# Shaping a minibinder against a STAS protein from Bacillota

The starting design, a 92-residue minibinder, sat with the edge of its sheet paired to a strand of the target, a sulfate transporter/antisigma-factor antagonist STAS protein from Bacillota.

Target sequence: MVNRVVPTIKLYDYLIVPIQIELDDTTVEAMQEQILNEIDEKRIKGLIIDVSMVEIIDSYISYTLTETAAMAKMMGCNTVICGIQPTVALTLAQNGG

Starting binder: SIDEELERYVEKAKEFFEDRGFDVEITVTRNGNRVVAVVDAENDDGKEFRVTIILTEKDGEISAMLIIANVENKETAEDRLILLLLAIALLA

A model of the two together, with the target as the first chain:
């Protein structure tokens, strides 16, 4: 069973997650599980999610990203989302995240 | 407090951009338990970045969402490096 959905790069205490696939409800949930496990296993203190290649983020995906950031914070890990296109940024702002 | 956390992120973003020759404009909007700060940065070459800081306080806890955008959709290698360095600076 393979739990890896997205590529990740560890740089010092940062985990960089370049999203290279189109996200749907199933893949975004799997991504969340993968990221949180890696934060715990690798003692990550900063999470950087690069969504520059993602064209569409619906409200469920936006909620899951916000939830991932909140859960990472509880583990002592702050999150930055970067590489935003205008439509993606609008969705994230509207969903309180 | 939410105000202290907001100031911390805003100050980091402002310092990062001003040290690199960008002019910075900051807009803060408050709505109930949520505060949104938008940091707009532009340099002499017309390069523009935006950092959106979204803070929510619930049950005494503050959650943060930090969003970094290149305002134009054309990214150079220099732009990608700036985004990474800014992300690290905000997380430091």
């Amino acid at each position: 069973m393979v739990n890896r959905v997205v590529p990740t790069i560890k740089l010092y205490d940062y985990l960089i997650v370049p999203i290279q696939i189109e996200l749907d409800d199933t893949t975004v949930e799997a991504m969340q599980e993968q990221i949180l496990n890696e934060i715990d296993e690798k003692r990550i203190k900063g999470l950087i999610i690069d969504v520059s290649m993602v064209e569409i983020i619906d409200s469920y995906i936006s909620y899951t990203l916000t939830e991932t950031a909140a859960m990472a914070k509880m583990m002592g890990c702050n999150t930055v989302i970067c590489g935003i296109q205008p439509t993606v940024a609008l969705t994230l702002a509207q969903n309180g995240g | 407090s939410i105000d202290e956390e907001l100031e911390r992120y805003v100050e980091k973003a402002k310092e990062f951009f001003e040290d690199r020759g960008f002019d910075v404009e900051i807009t803060v909007t408050r709505n109930g338990n949520r505060v949104v700060a938008v940091v707009d940065a532009e340099n002499d070459d017309g390069k523009e970045f935006r950092v959106t800081i979204i803070l929510t306080e619930k049950d005494g806890e503050i959650s943060a969402m930090l969003i970094i955008a290149n305002v134009e959709n054309k990214e150079t290698a220099e732009d990608r490096l700036i985004l990474l360095l800014l992300a690290i600076a905000l997380l430091a």

On the binder's fourth strand, Leu66 and Ile68 made backbone hydrogen bonds with the target's Ile81, and Ile68 also with Gly83. The binder's second helix laid Ala87, Ile88 and Leu91 across a patch including target Tyr14, Ile48 and Val80. Its second and third strands reached target Gly96 and Ala93.

All structures and outcomes here were computed, and none was confirmed by experiment.

## The second helix over the target's sheet

The first trial put tyrosine in place of the binder's Glu5, which had no steady target contact, and serine in place of Ala87, which rested on target Ile48 and Val80. With both engineered in, the target was predicted to find the binder an unchanged partner, so the start remained the current lead. Tyr5 made no lasting contact, and Ser87 kept alanine's neighbors, probably because it is nearly as small.

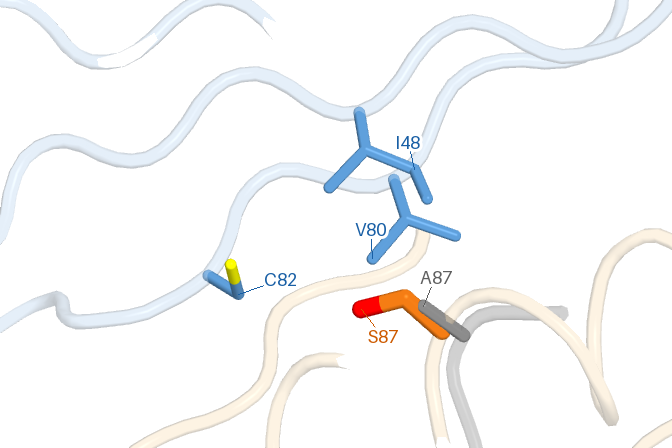
Serine in place of Ala87 near target Ile48, Val80 and Cys82, with the old side chain gray, the new one orange and target residues blue. The close-ups each come from a single predicted structure, whose polar contacts are dashed; some don't hold up in repeat predictions, and the text doesn't count them.

Next came phenylalanine in place of the same Ala87, alone. The prediction was that it disfavored complex formation, and it was dropped. The binder could no longer be placed reliably. Since serine had fitted, the likely explanation was too little room for a ring against target Ile48 and Val80.

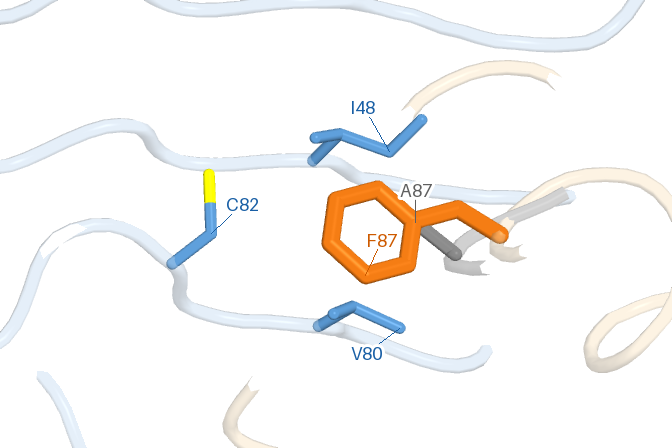
Phenylalanine in place of Ala87, beside target Ile48, Val80 and Cys82.

## The paired strands and nearby positions

Leucine went in place of the binder's Ile54, which lay against target Ala93, and threonine in place of Ile68, whose side chain met target Val80 and Cys82. This binder was expected to bind less avidly than the current lead and was discarded. Its docking became uncertain. Threonine may have covered that nonpolar surface poorly, or leucine may have fitted the third strand badly; the trial could not separate them.

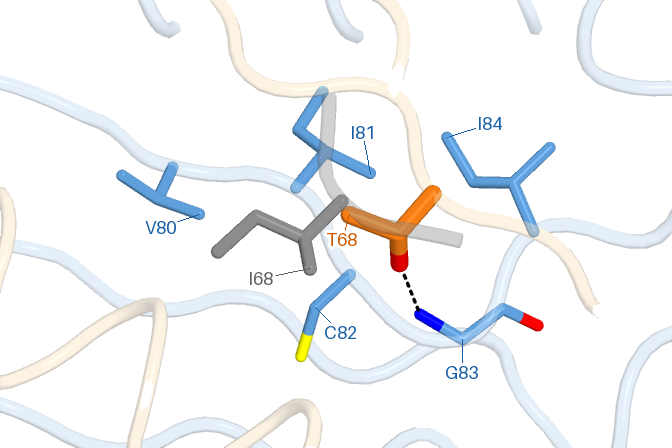
Threonine in place of Ile68, along target Val80 through Ile84.

Another trial combined arginine in place of the binder's Ile67, nestled against target Ile84 and Leu92, with leucine in place of Ala69, which grazed Ile84. Once these were introduced, the modelled interaction weakened, and neither was kept. No dependable arrangement emerged. A charge among hydrophobic side chains could explain that, as could crowding by the leucine.

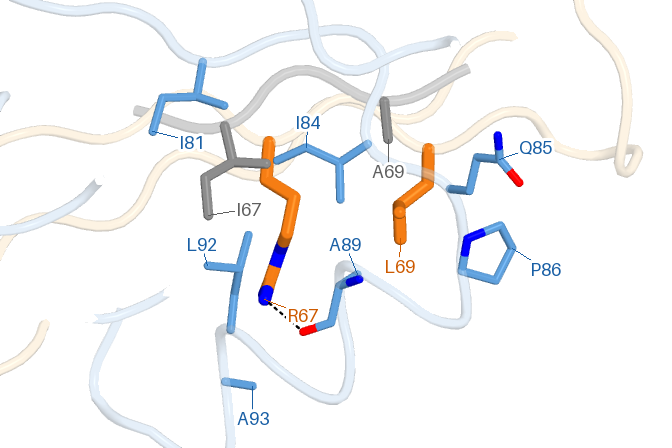
Arginine in place of Ile67 and leucine in place of Ala69, near target Ile81, Ile84, Pro86, Ala89 and Leu92.

Valine was then tried in place of the binder's Leu66, which touched target Val80 and bonded to the Ile81 backbone, with histidine in place of Asn73, a loop residue brushing target Gln85. With these present, the predicted hold stayed about the same, and the current lead stood. Val66 preserved both interactions, as might be expected of a hydrophobic residue comfortable in strands. His73 had no stable contact.

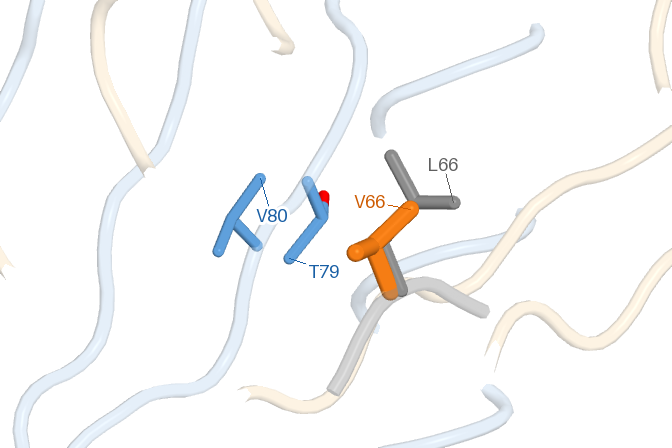
Valine in place of Leu66, next to target Thr79 and Val80.

## Around the second helix

Aspartate went in place of the binder's Glu75, a loop residue skimming target Gly83, and methionine in place of Ile88, which leaned on target Tyr14. With this pair, the target was predicted to find an equally good partner, and the substitutions were not adopted. Asp75 lightly touched target Ser52. Met88 reached Leu11 as well as Tyr14 and formed a backbone hydrogen bond to Tyr14, but the extra contacts brought no net gain.

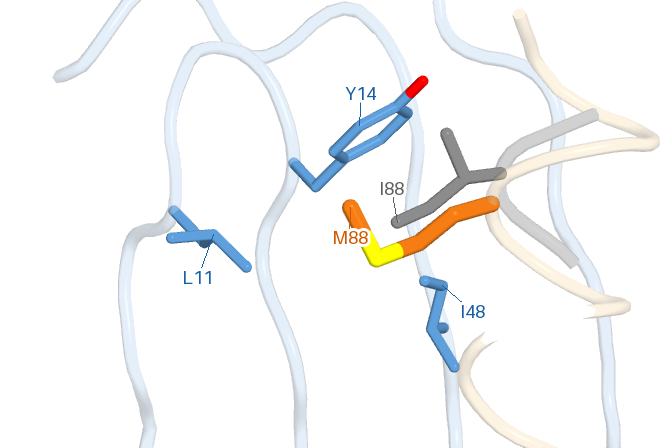
Methionine in place of Ile88, with target Leu11, Tyr14 and Ile48.

## The strands facing the target's helices

Asparagine in place of Ser63 changed a fourth-strand binder residue that had no consistent target contact. This substitution was computed to favor complex formation, and it was carried forward in the current lead. Asn63 just reached target Ala70 and Lys73. Its longer polar side chain may have suited this edge of the interface, though such faint contacts explained little.

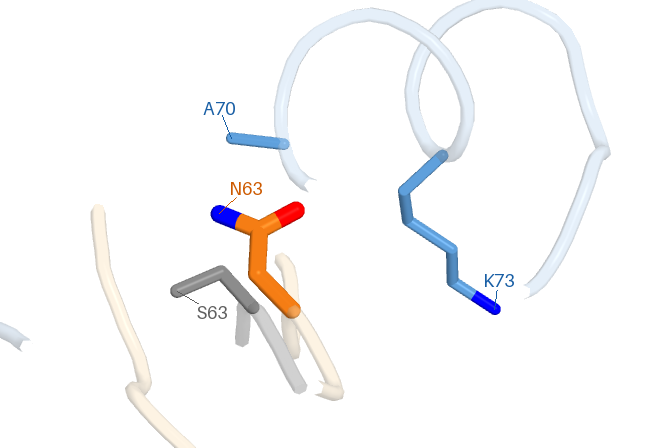
Asparagine in place of Ser63, near target Ala70 and Lys73.

The next trial put leucine in place of the binder's Thr56, which grazed target Gly96, and lysine in place of Leu90, a helix residue lightly touching target Val80. This binder was expected to bind less avidly than the current lead and was set aside. Leu56 settled against target Gly97, Lys90 lost steady contact, and the binder shifted. Its Met65 left target Thr66 and Ile81 for Asn78, Leu66 moved from Val80 to Ile81, and Ile67 gained a backbone bond with Thr79. That suggested the paired strands had slid, through either substitution or both.

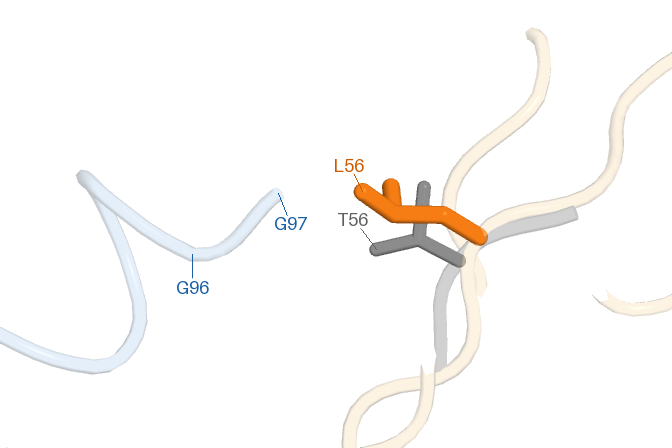
Leucine in place of Thr56, beside target Gly96 and Gly97.

Aspartate was tried alone in place of the binder's Met65, which lay against target Thr66, Ala69 and Ile81. Once it was introduced, the predicted interaction weakened, so methionine stayed. Asp65 only brushed Thr66 and Ala69 and no longer reached Ile81. Binder Ile67 also lost target Ala89, although Ile68 gained a backbone bond with target Ile84. A short, charged side chain was probably a poor match for this largely nonpolar site.

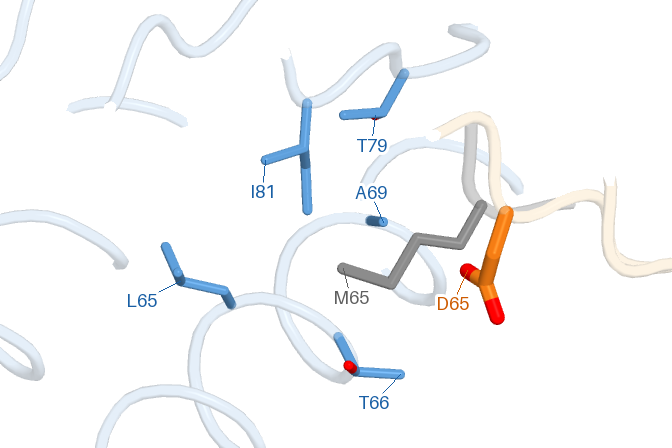
Aspartate in place of Met65, among target Leu65, Thr66, Ala69, Thr79 and Ile81.

Valine then went in place of the binder's Thr56, at the fringe of target Gly96, and serine in place of Asn63, which skimmed target Ala70 and Lys73. With both present, the modelled hold loosened, and the pair was dropped. Val56 grazed Gly96 and Gly97, while Ser63 kept only a faint touch on Lys73. Undoing the earlier asparagine gain could account for this, leaving valine's own effect unknown.

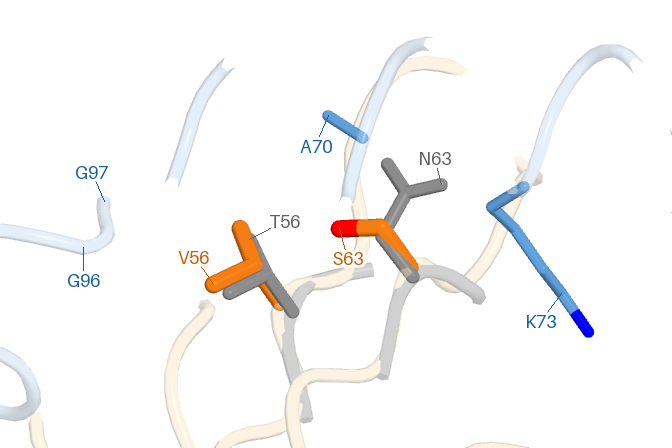
Valine in place of Thr56 and serine in place of Asn63, with target Ala70, Lys73, Gly96 and Gly97.

## The central strand and the rim

Tyrosine in place of the binder's Leu66, the strand residue against target Val80, was paired with lysine in place of Val71, a loop residue brushing target Pro86. The target was predicted to find this binder a looser partner, and the current lead was retained. Tyr66 kept leucine's interactions and added a backbone bond with target Thr79, while Lys71 still brushed Pro86. These contacts did not explain the loss.

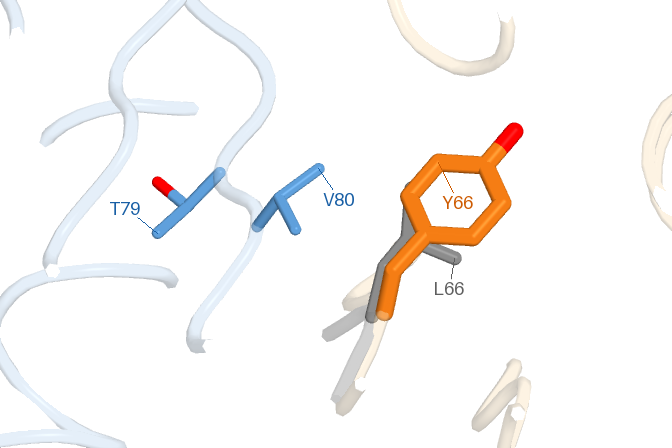
Tyrosine in place of Leu66, next to target Thr79 and Val80.

Asparagine went in place of the binder's Arg34, which in the current lead rested on target Ala93 and hydrogen-bonded to the backbone of Ala93 and Gln94. Valine also went in place of the binder's final residue, Ala92, which grazed target Tyr14. Together they were computed to disfavor complex formation and were discarded. Asn34 merely skimmed target Gly97, and Val92 still grazed Tyr14. Arginine suits the exposed carbonyls at the end of a helix, so losing its reach was the likelier cause, though it was not tested alone.

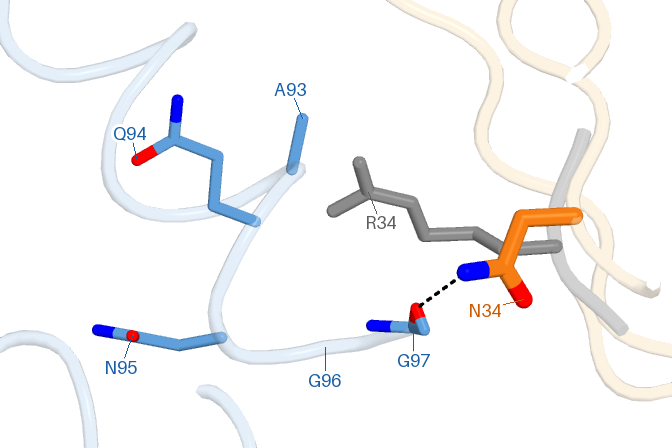
Asparagine in place of Arg34, near target Ala93 through Gly97.

## The helix face and the strand beside it

On the binder's second helix, glutamine went in place of Leu83, which lightly touched target Gly83, and tyrosine in place of Leu84, which sat against target Ile16. This binder was expected to bind more avidly than the current lead and replaced it. Gln83 hydrogen-bonded to the target's Gly83 backbone. Tyr84 kept Ile16, added Cys82 and hydrogen-bonded to Asp50. Binder Ile68 also gained a backbone bond with target Ile84, and binder Ala69 settled against that residue. The pair plausibly supplied partners for polar groups that leucine could not satisfy, but neither could be credited separately.

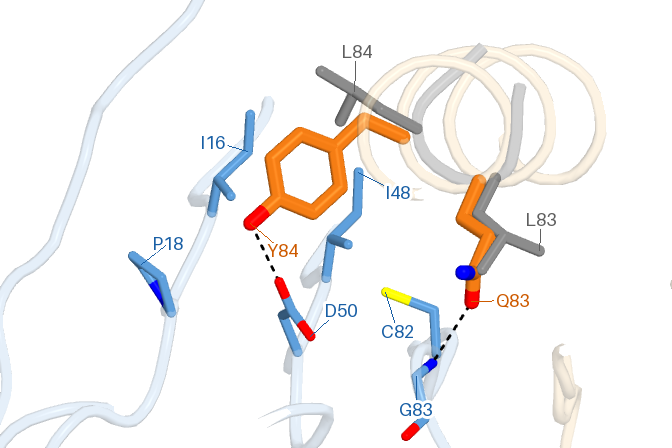
Tyrosine in place of Leu84 and glutamine in place of Leu83, with target Ile16, Asp50, Cys82 and Gly83.

Isoleucine was tried in place of the binder's Leu66, still against target Val80 and bonded to Ile81. With it present, the predicted hold was essentially unchanged, so leucine stayed. Ile66 kept both interactions, as valine had. Backbone pairing apparently mattered more here than the exact aliphatic shape.

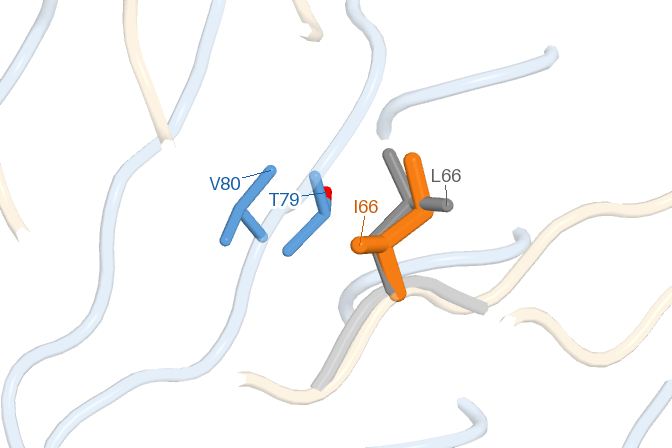
Isoleucine in place of Leu66, next to target Thr79 and Val80.

Histidine went in place of the binder's Tyr84, which contacted target Ile16, Asp50 and Cys82. The target was predicted to find this an unchanged partner, and tyrosine was retained. His84 gave up the close packing but kept the hydrogen bond to Asp50. That hinted that the bond counted for more than the larger ring.

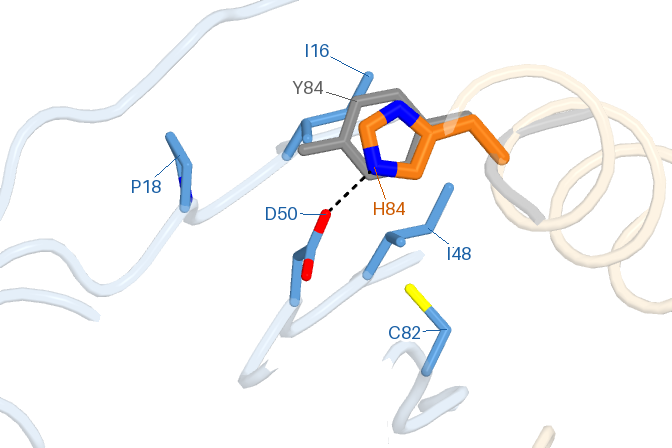
Histidine in place of Tyr84, near target Ile16, Asp50 and Cys82.

## The third strand

Methionine in place of Arg50 and valine in place of Thr52 changed two binder residues that had no steady target contact. The pair was computed to favor complex formation and became part of the current lead. Met50 lay against target Pro86 and Leu90, and Val52 lightly touched Ala89, Leu90 and Ala93. Binder Met65 lost target Thr66, and Ile68 lost its backbone bond with target Ile84. Covering the nonpolar face of this target helix probably outweighed those losses, though the two substitutions were not separated.

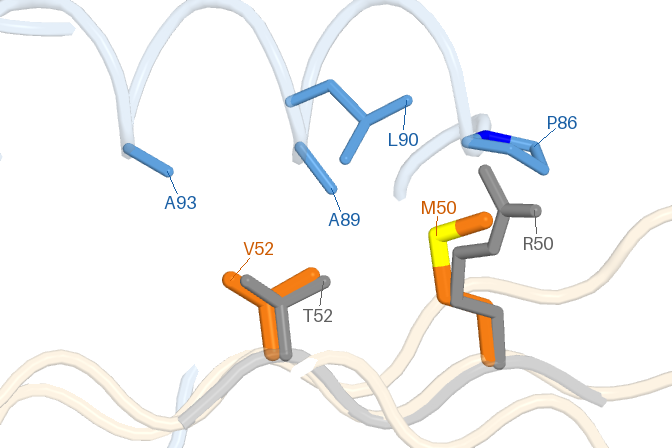
Methionine in place of Arg50 and valine in place of Thr52, facing target Pro86, Ala89, Leu90 and Ala93.

## The whole interface

That design was the best overall, carrying Met50, Val52, Asn63, Gln83 and Tyr84. It was predicted to bind far better than the start, with a confidently modelled interface.

Final binder: SIDEELERYVEKAKEFFEDRGFDVEITVTRNGNRVVAVVDAENDDGKEFMVVIILTEKDGEINAMLIIANVENKETAEDRLIQYLLAIALLA

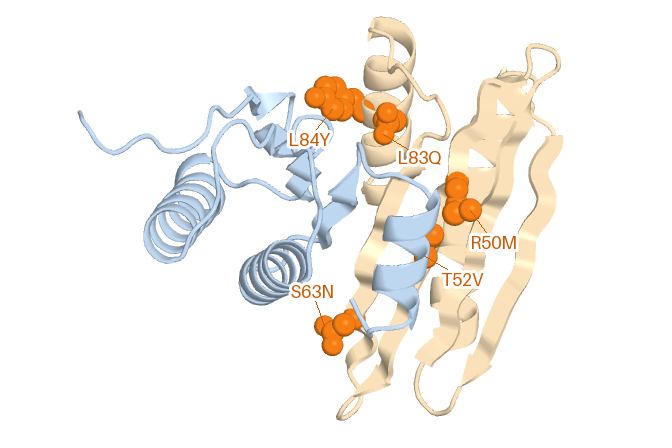
The final complex, with the target pale blue, the binder pale orange and side chains that differ from the start as orange spheres.

The predictions favored a binder strand paired with the target's backbone around Ile81 and Ile84, flanked by hydrophobic side chains. In the binder, that meant methionine at 65, isoleucine at 67 and 68, and leucine, valine or isoleucine at 66. On the helix, they favored a small residue at 87 over target Ile48 and Val80, with hydrophobic residues at 88 and 91 near target Tyr14. Nonpolar residues at binder positions 50, 52 and 54 suited the target helix running from Pro86 to Ala93.

Polar groups were favored around this core: glutamine at binder position 83 for the target's Gly83 backbone, tyrosine or histidine at 84 for target Asp50, arginine at 34 for the Ala93 backbone, and asparagine at 63. In the final model, binder Arg80 also formed a salt bridge with target Asp50 and a hydrogen bond to Ser52, though it was never varied.

The clearest things to avoid in the binder were a bulky ring at 87 and aspartate at 65. With less certainty, because they came in pairs, the predictions also argued against arginine at 67, threonine at 68 and a shorter side chain at 34.